Biochemist: What is the target?

Structural biologist: A putative PIN family toxin from an Armatimonadota toxin-antitoxin system, possibly just one domain of it. The site spans helices and an adjoining loop.

Biochemist: The target sequence is MRTVVDTNVWVSAALNPDGYPARLLEAFRQRRFLTVVSRPLMDELITVLQRPRLAQRFRIPPSAVLELAELVSERSLWVEITGDLRLCRDARDDMVLETALKGQAQYLVSRDDDLKRDIELIEHLQSRGVQIVSVQQFLNLLEDRI

The starting design, a 73-residue minibinder, is FLSRAEKTAAFLELTVPFFTRIVGKLKEELEDAENADDGDEERIQELKEAIAEYTSLFIYYTRRYQAQLAAMQ

The predicted pose of the binder on its target:
């Protein structure tokens, strides 16, 4: 199950140990699914993981943030992308789309709130056979495959 | 897809500008706080400690990843 995990899902997992994103992180630690990243997506993850700490004045230690980024880096398939894709209004969405397509992802895992904002990305992915799922929906899929 | 050595090198390359941006931003905030009229000493101390912590992590990760790359050769 090759999957692109939206950056905000990783952030939510780091901030809330009791939520569905934290359960997804645990399933990832257990190697129950495979993630796809690209250099720009990985750069976004490293950058965004620091924002909650700065905004919340050192609530999450920097070492914990880097350990998560390192885990994702080491466990993921890295695909090379050119950045030439121009299908979405937001260039970030084009980067995610290219990562998913070139990495042959079967799923994009996103938060419910983000699904309402990323309509162009979702439509392009769906037209290419990528299944868009919430974190809870993806966890249910993992349970059914055993 | 990238090899293990290529992923290790890419991650190191991504962390260098990240640490530089964070430490640079914290140093700018420290300079502003030190020059401010309100003299918030608790914030100044917190910024100094954060700069030290990020700098130590930068040195640690850089040395570790460089050693890993050397071992893969």
């Amino acid at each position: 199950m090759r999957t692109v995990v939206d950056t905000n899902v990783w952030v939510s997992a780091a901030l809330n140990p009791d939520g569905y994103p934290a359960r997804l992180l645990e399933a990832f630690r257990q190697r129950r699914f495979l993630t796809v990243v690209s250099r720009p997506l990985m750069d976004e993850l490293i950058t965004v993981l620091q924002r909650p700490r700065l905004a919340q004045r050192f609530r999450i230690p920097p070492s914990a943030v880097l350990e998560l980024a390192e885990l994702v880096s080491e466990r993921s398939l890295w695909v090379e992308i050119t950045g030439d894709l121009r299908l979405c209004r937001d260039a970030r969405d084009d980067m995610v789309l290219e990562t998913a397509l070139k990495g042959q992802a079967q799923y994009l895992v996103s938060r419910d709130d983000d699904l309402k904002r990323d309509i162009e990305l979702i439509e392009h992915l769906q037209s290419r056979g990528v299944q868009i799922v919430s974190v809870q929906q993806f966890l249910n899929l993992l349970e059914d495959r055993i | 897809f990238l090899s293990r050595a290529e992923k290790t090198a890419a991650f190191l390359e991504l962390t260098v500008p990240f640490f530089t941006r964070i430490v640079g931003k914290l140093k700018e905030e420290l300079e502003d706080a030190e020059n401010a009229d309100d003299g918030d000493e608790e914030r100044i101390q917190e910024l100094k400690e954060a700069i030290a912590e990020y700098t130590s992590l930068f040195i640690y990760y850089t040395r570790r990843y460089q050693a890993q790359l050397a071992a893969m050769q």

How do they meet?

Structural biologist: All structures and binding changes here come from computer prediction, not experiment. The binder's opening loop and first helix lie against target Trp78, and that helix continues across target Met42 and Ile46. Its second helix covers target Pro62 and Leu66.

Biochemist: Each round modifies the best design so far. Does Lys7Ala + Glu13Gln + Leu14Met + Arg64Tyr bind more tightly than the start?

Structural biologist: No, predicted binding is weaker. In the first helix, Ala7 cannot make lysine's hydrogen bonds to the backbone of target Glu74 and Ser76, and Met14 loses target Asp43. The binder's Glu13 and Arg64 salt bridges, to target Arg39 and Glu70 respectively, also disappear. These polar losses probably contribute.

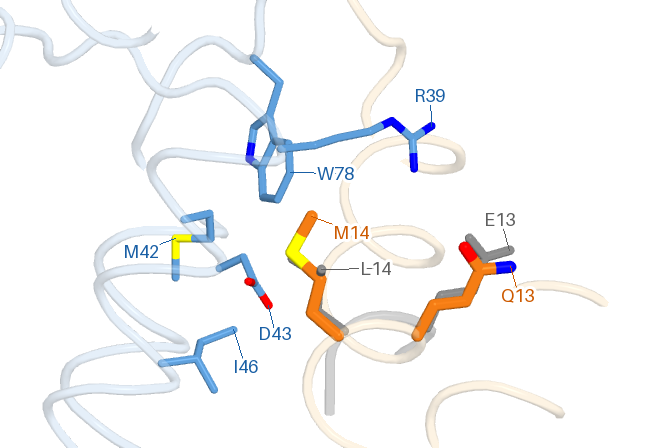
Leu14Met and Glu13Gln near target Arg39, Met42 and Asp43, with old side chains gray, new ones orange and target residues blue. These views use one predicted model apiece and draw its polar contacts as dashes; only those that persist from model to model count as bonds in the text.

Biochemist: Does Ala10Val + Ile22Leu + Glu46Tyr + Glu53Val enhance binding?

Structural biologist: No, it reduces predicted binding. Val10 adds target Arg39 to its Trp78 contact, while Leu22 and Tyr46 reach target Pro52 and Gln56. However, binder Tyr65 loses its hydrogen bond to target Glu70, and other packing slips. The added bulk may disturb the fit.

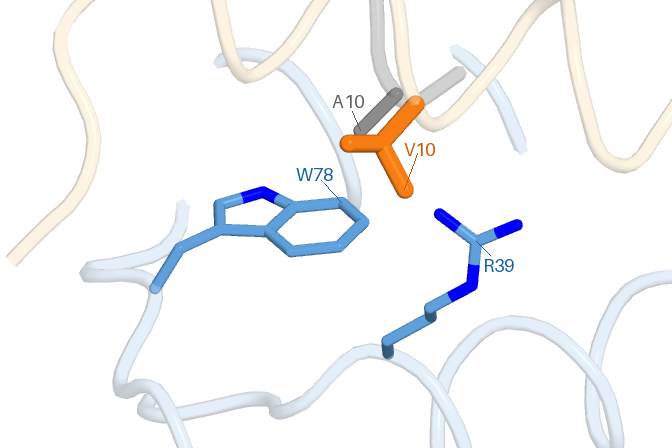
Ala10Val beside target Arg39 and Trp78.

Biochemist: Is Thr15Val + Gly24Ala + Glu29Ala a stronger binder, a weaker one, or no change?

Structural biologist: Stronger, by prediction, and it carries forward. All three lie in the first helix. Val15 swaps a hydroxyl for a methyl and now grazes the hydrophobic target Leu66. Neither alanine contacts the target, but alanine favors helices, especially over glycine, so they may steady the fold.

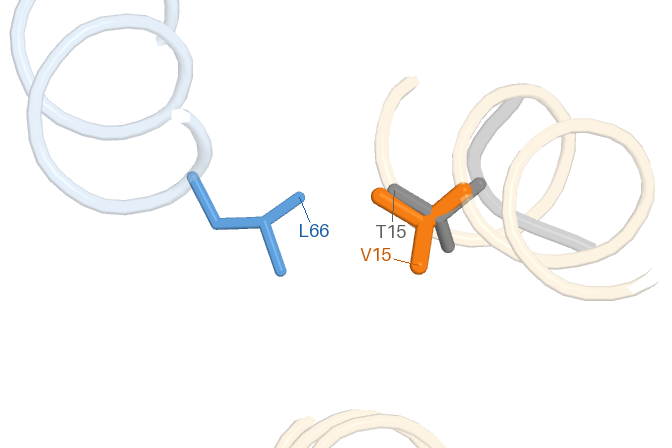
Thr15Val beside target Leu66.

Biochemist: Imagine adding Leu2Ile + Leu14Asn + Phe18His + Arg21Asn. How would affinity compare?

Structural biologist: Predicted affinity is far lower, with no reliable placement of the binder. Its Leu14 and Phe18 both covered target Ile46, and polar replacements plausibly suit that greasy surface poorly.

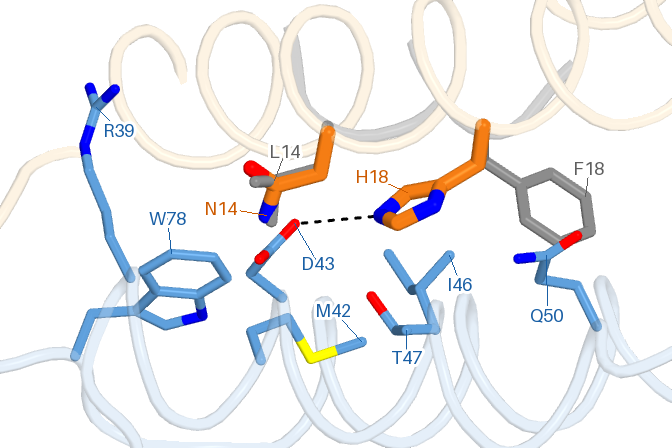
Phe18His and Leu14Asn with target Met42, Ile46 and Gln50.

Biochemist: Does Pro17Asn + Ile22Lys + Glu28Gln + Ile51Val bind more tightly?

Structural biologist: Yes, it is predicted to, and becomes the best design so far. Asn17 and Lys22 only brush target Arg39 and Pro52, and the other two stay off the interface. Binder Val15 settles against target Leu66, though the second helix loses some contacts. Removing a proline may let the first helix form more regularly.

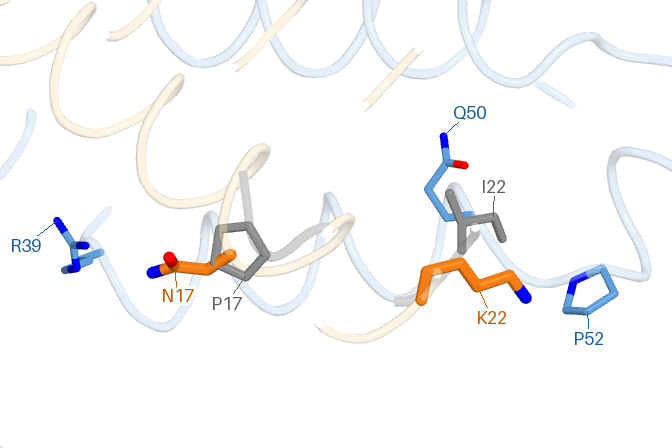
Ile22Lys and Pro17Asn near target Arg39, Gln50 and Pro52.

Biochemist: Is binding enhanced by Lys7Arg + Ala10Ile + Lys22Ile + Val51Ile?

Structural biologist: No, the prediction is reduced binding. Arg7 keeps the charge but misses lysine's hydrogen bonds to the target backbone. Ile10 adds bulk beside target Trp78, and binder Leu2 loses its backbone hydrogen bond with that residue. Crowding is one possible cause.

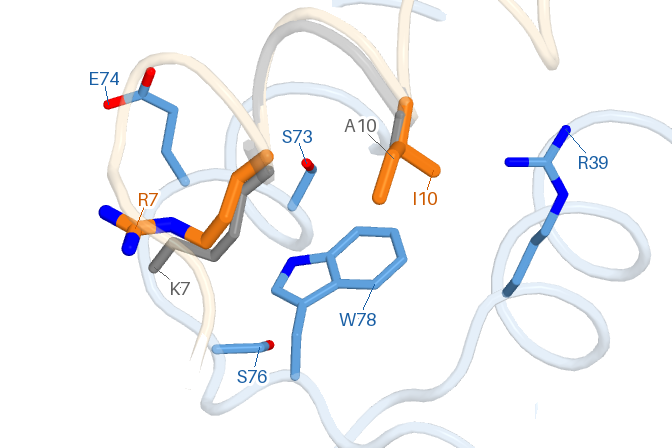
Lys7Arg and Ala10Ile near target Glu74, Ser76 and Trp78.

Biochemist: How would you class Phe1Lys + Ala10Met + Phe11His + Leu14Met: stronger, weaker or unchanged?

Structural biologist: Much weaker, as modelled. Lys1 leaves the target patch of Arg2, Leu77, Val79 and Gly103 that phenylalanine covered. The smaller, more polar His11 loses target Met42 and Ile46. Both methionines keep their partners, so the lost aromatic packing is a likelier explanation.

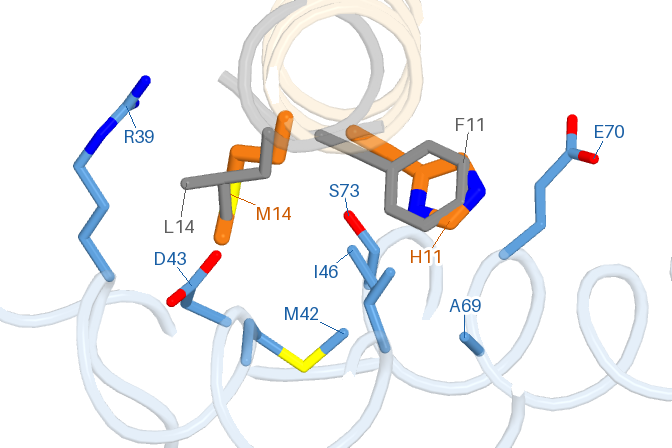
Phe11His and Leu14Met near target Met42, Ile46 and Ser73.

Biochemist: What affinity would you expect from Leu14Glu + Phe18Tyr + Arg21Tyr + Leu57Val?

Structural biologist: Lower, in the prediction. Glu14 gains a salt bridge with target Arg39, but sits near the like-charged target Asp43 and abandons Met42 and Ile46. Tyr18 also leaves target Ile46, keeping only Gln50. The new charge pair apparently cannot repay the hydrophobic losses.

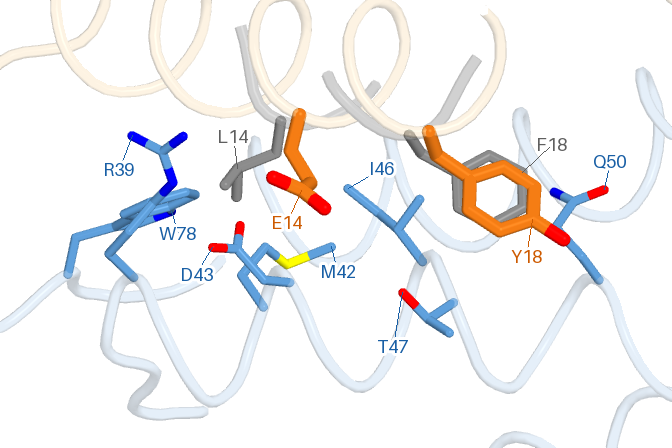
Leu14Glu and Phe18Tyr near target Arg39, Asp43 and Ile46.

Biochemist: Is binding tighter with Lys7Leu + Ala10Trp + Leu14Ile?

Structural biologist: No, predicted binding is far weaker, and the binder's position becomes uncertain. Leucine's side chain cannot replace the hydrogen bonds of binder Lys7, and tryptophan may not fit where Ala10 met target Trp78.

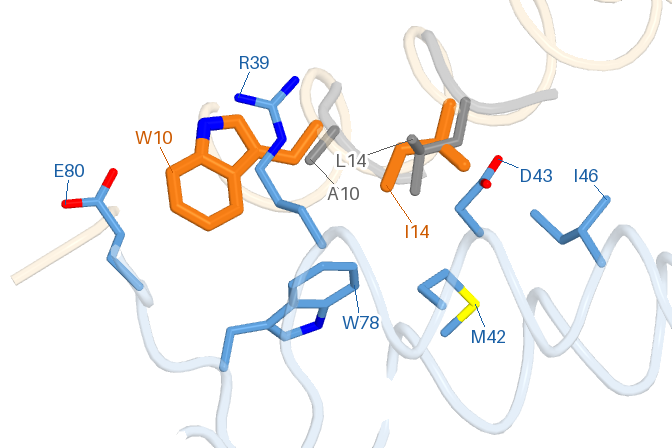
Leu14Ile and Ala10Trp with target Met42, Ile46 and Trp78.

Biochemist: Does Phe19Leu + Lys25Ala + Glu49Asp + Tyr60Arg enhance binding?

Structural biologist: Yes, it enhances predicted binding, and all four are kept. Leu19 gives up phenylalanine's contact with target Leu66, while neighboring binder Phe18 gains target Leu49. The other three have no lasting target contact before or after. Repacking may help, but the contacts don't clearly explain the gain.

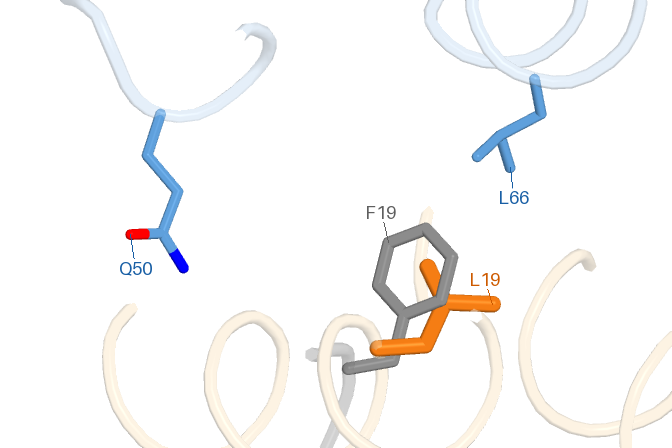
Phe19Leu near target Gln50 and Leu66.

Biochemist: Stronger, weaker or no change for Phe1His + Val15Leu + Val23Ile + Ala67Arg?

Structural biologist: A much weaker predicted binder. His1 merely skims target Leu77, and binder Leu2 loses its backbone hydrogen bond. Binder Val15 had come to touch both target Ile46 and Leu66, but leucine keeps only Leu66. Binder Leu14 also loses target Ile46, suggesting the longer neighbor shifts the helix.

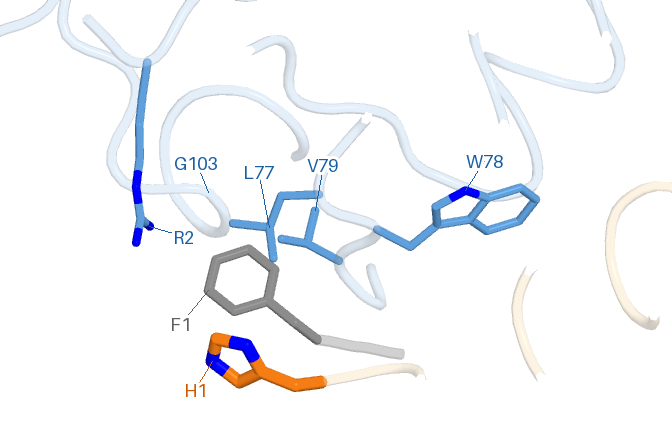
Phe1His near target Arg2, Leu77 and Val79.

Biochemist: Suppose the design differs only by Lys7His + Phe11Ile + Tyr54Asn + Leu57Gln. How does affinity compare?

Structural biologist: It is predicted to be far lower, with no trustworthy arrangement of the complex. The first helix gives up its hydrogen-bonding lysine and a broadly packed ring. In the second, polar amides replace two residues that covered target Pro62, probably a poor match for its nonpolar ring.

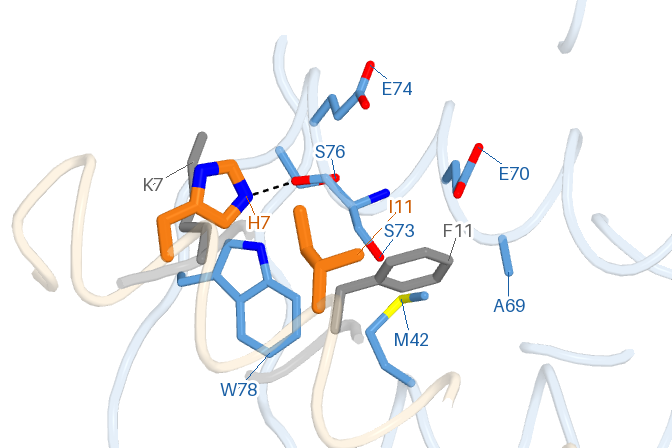
Phe11Ile and Lys7His with target Met42, Glu74 and Trp78.

Biochemist: Does Phe1Thr + Lys7His + Glu53Leu bind more tightly?

Structural biologist: No, computed binding is weaker. Leu53 retains target Pro62, but Thr1 leaves phenylalanine's patch and His7 makes neither of lysine's hydrogen bonds. Binder Leu2 also lets go of target Trp78, so the grip on this target loop seems to loosen.

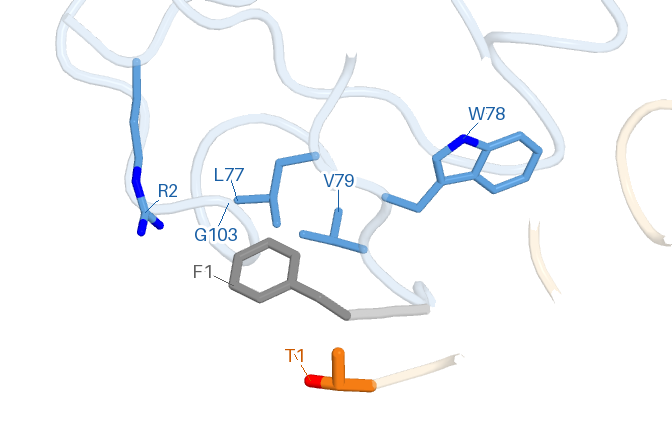
Phe1Thr near target Leu77, Trp78 and Val79.

Biochemist: Would Lys7Tyr + Phe11His + Tyr54Trp + Tyr61Val enhance binding?

Structural biologist: No, predicted binding falls sharply. Tyr7 lacks the hydrogen bonds to the target backbone, His11 again misses target Met42 and Ile46, and the short Val61 no longer reaches target Leu66. Trp54 adds target Gln50, apparently too little to compensate.

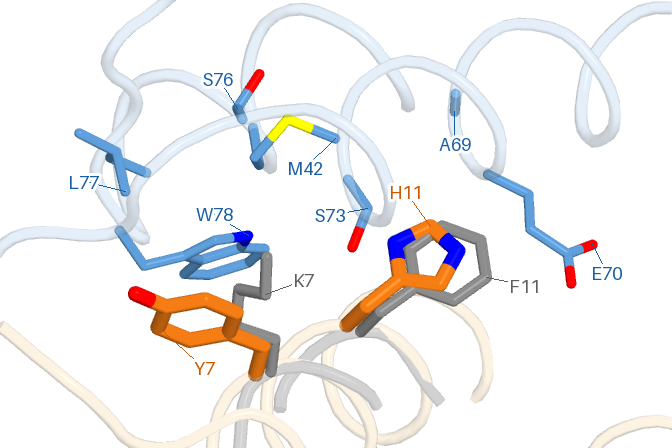
Phe11His and Lys7Tyr near target Met42, Ser76 and Trp78.

Biochemist: Where does Lys7Arg + Ala10Gly + Leu57Phe fall: stronger, weaker or unchanged?

Structural biologist: Weaker, by prediction. Arg7 bonds to the backbone of target Glu74 but not Ser76. Gly10 scarcely reaches target Trp78 and may make the helix floppier. Phe57 keeps leucine's partners, target Pro62 and Ser63.

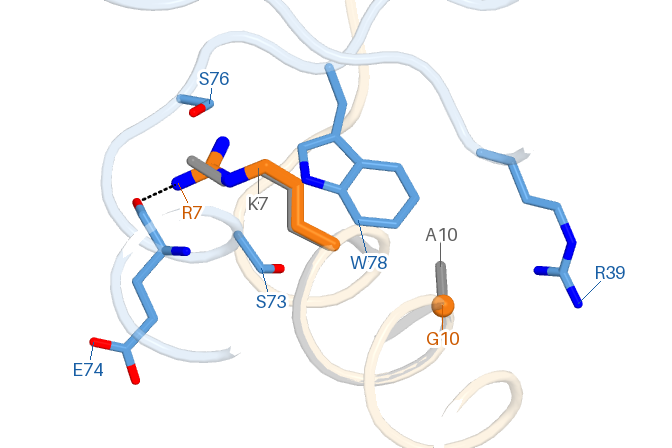
Lys7Arg and Ala10Gly near target Glu74, Ser76 and Trp78.

Biochemist: How would affinity compare with Phe1Asn + Leu2Met + Lys22Met + Glu53Lys?

Structural biologist: Predicted affinity is roughly unchanged, and the substitutions are not kept. Asn1 loses nearly all of phenylalanine's packing, and Met2 touches target Trp78 without the backbone hydrogen bond. Met22 and Lys53 keep the old partners. The contacts don't explain this tolerance, but it cautions against blaming earlier declines on binder position 1 alone.

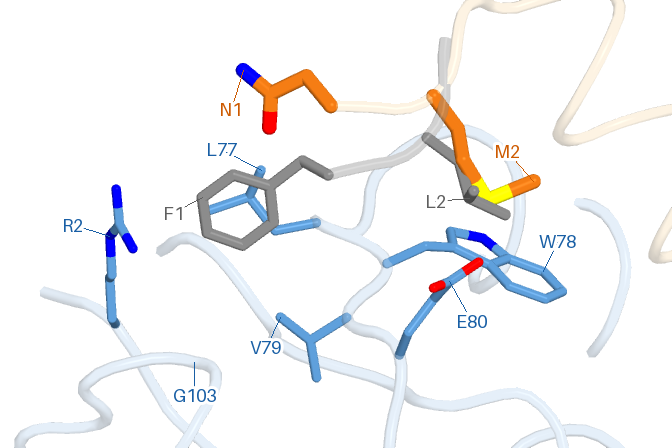
Phe1Asn and Leu2Met near target Leu77, Trp78 and Glu80.

Biochemist: Does Leu2Val + Phe18Met + Lys22Gln + Tyr61Asp bind more tightly?

Structural biologist: No, it is modelled as much weaker. Val2 preserves leucine's contacts and Gln22 rests on target Gln50. Met18 trades target Thr47 and Leu49 for Leu66, while Asp61 puts a short, charged side chain where a ring covered that leucine. Losing both aromatics is a plausible cause.

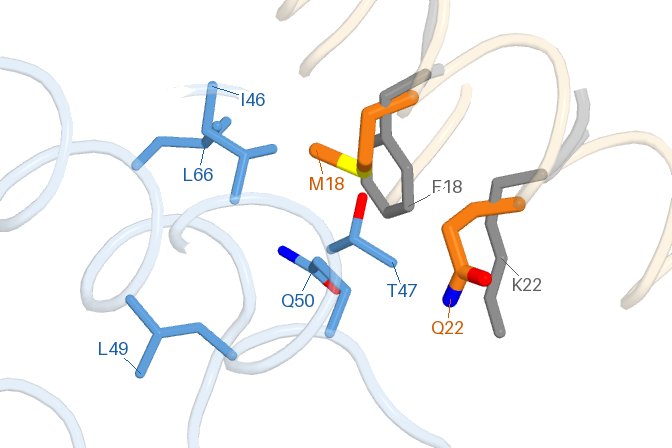
Phe18Met and Lys22Gln near target Ile46, Gln50 and Leu66.

Biochemist: Does Leu2Met + Phe11Val + Phe18Ile + Glu53Asp enhance binding?

Structural biologist: No, it greatly reduces predicted binding. Val11 loses target Met42, Ile46 and Ala69, Ile18 retains only target Ile46, and Asp53 falls short of target Pro62. New hydrogen bonds elsewhere do not rescue it, which suggests these smaller side chains leave too much surface uncovered.

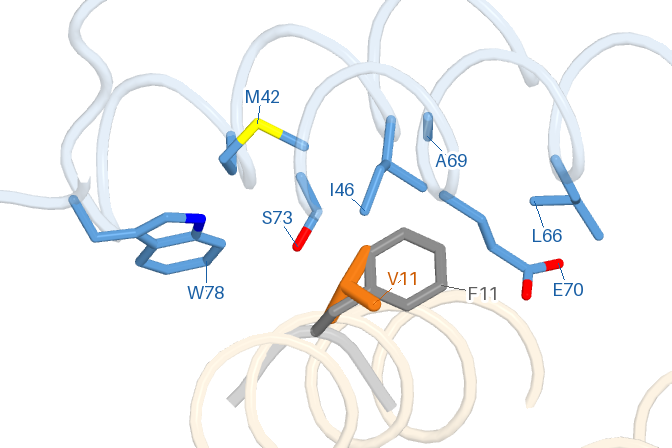
Phe11Val near target Met42, Ile46 and Ala69.

Biochemist: Which design is best overall?

Structural biologist: The one combining Thr15Val + Gly24Ala + Glu29Ala, Pro17Asn + Ile22Lys + Glu28Gln + Ile51Val, and Phe19Leu + Lys25Ala + Glu49Asp + Tyr60Arg. It is predicted to bind far better than the start, with a confidently modelled interface.

Its sequence is FLSRAEKTAAFLELVVNFLTRKVAALKQALEDAENADDGDEERIQELKDAVAEYTSLFIRYTRRYQAQLAAMQ

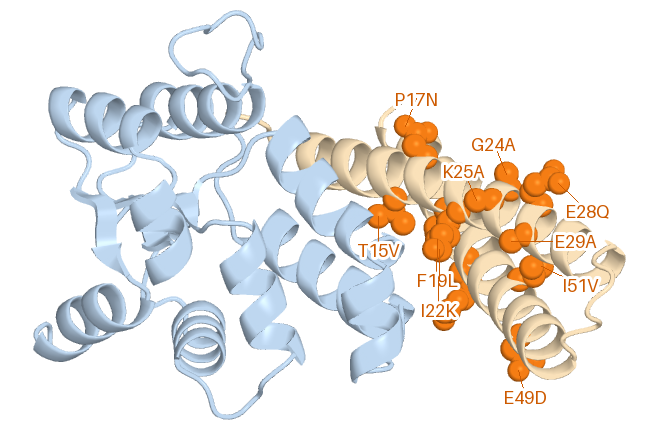
The final complex, target pale blue and binder pale orange, with side chains that differ from the start as orange spheres.

Biochemist: What does this target want from a binder?

Structural biologist: Substitutions always came in groups, so individual preferences are inferences. The predictions favor a hydrophobic face on the first helix, with Phe11, Leu14, Val15 and Phe18 surrounding target Ile46. They favor Lys7 for hydrogen bonds to the target backbone and a small Ala10 against target Trp78. On the second helix, Tyr54 and Leu57 cover target Pro62, and Tyr61 covers target Leu66.

Binder Glu13 and Arg64 supply salt bridges to target Arg39 and Glu70. Binder Phe1 and Leu2 hold the target's Trp78 loop, although one variant replaced both without a predicted penalty.

The predictions argue against polar or smaller replacements in the hydrophobic face, against bulk or glycine at binder position 10, and against replacing its Lys7, even with arginine. They favor keeping that core and adjusting its margins and the helices that support it.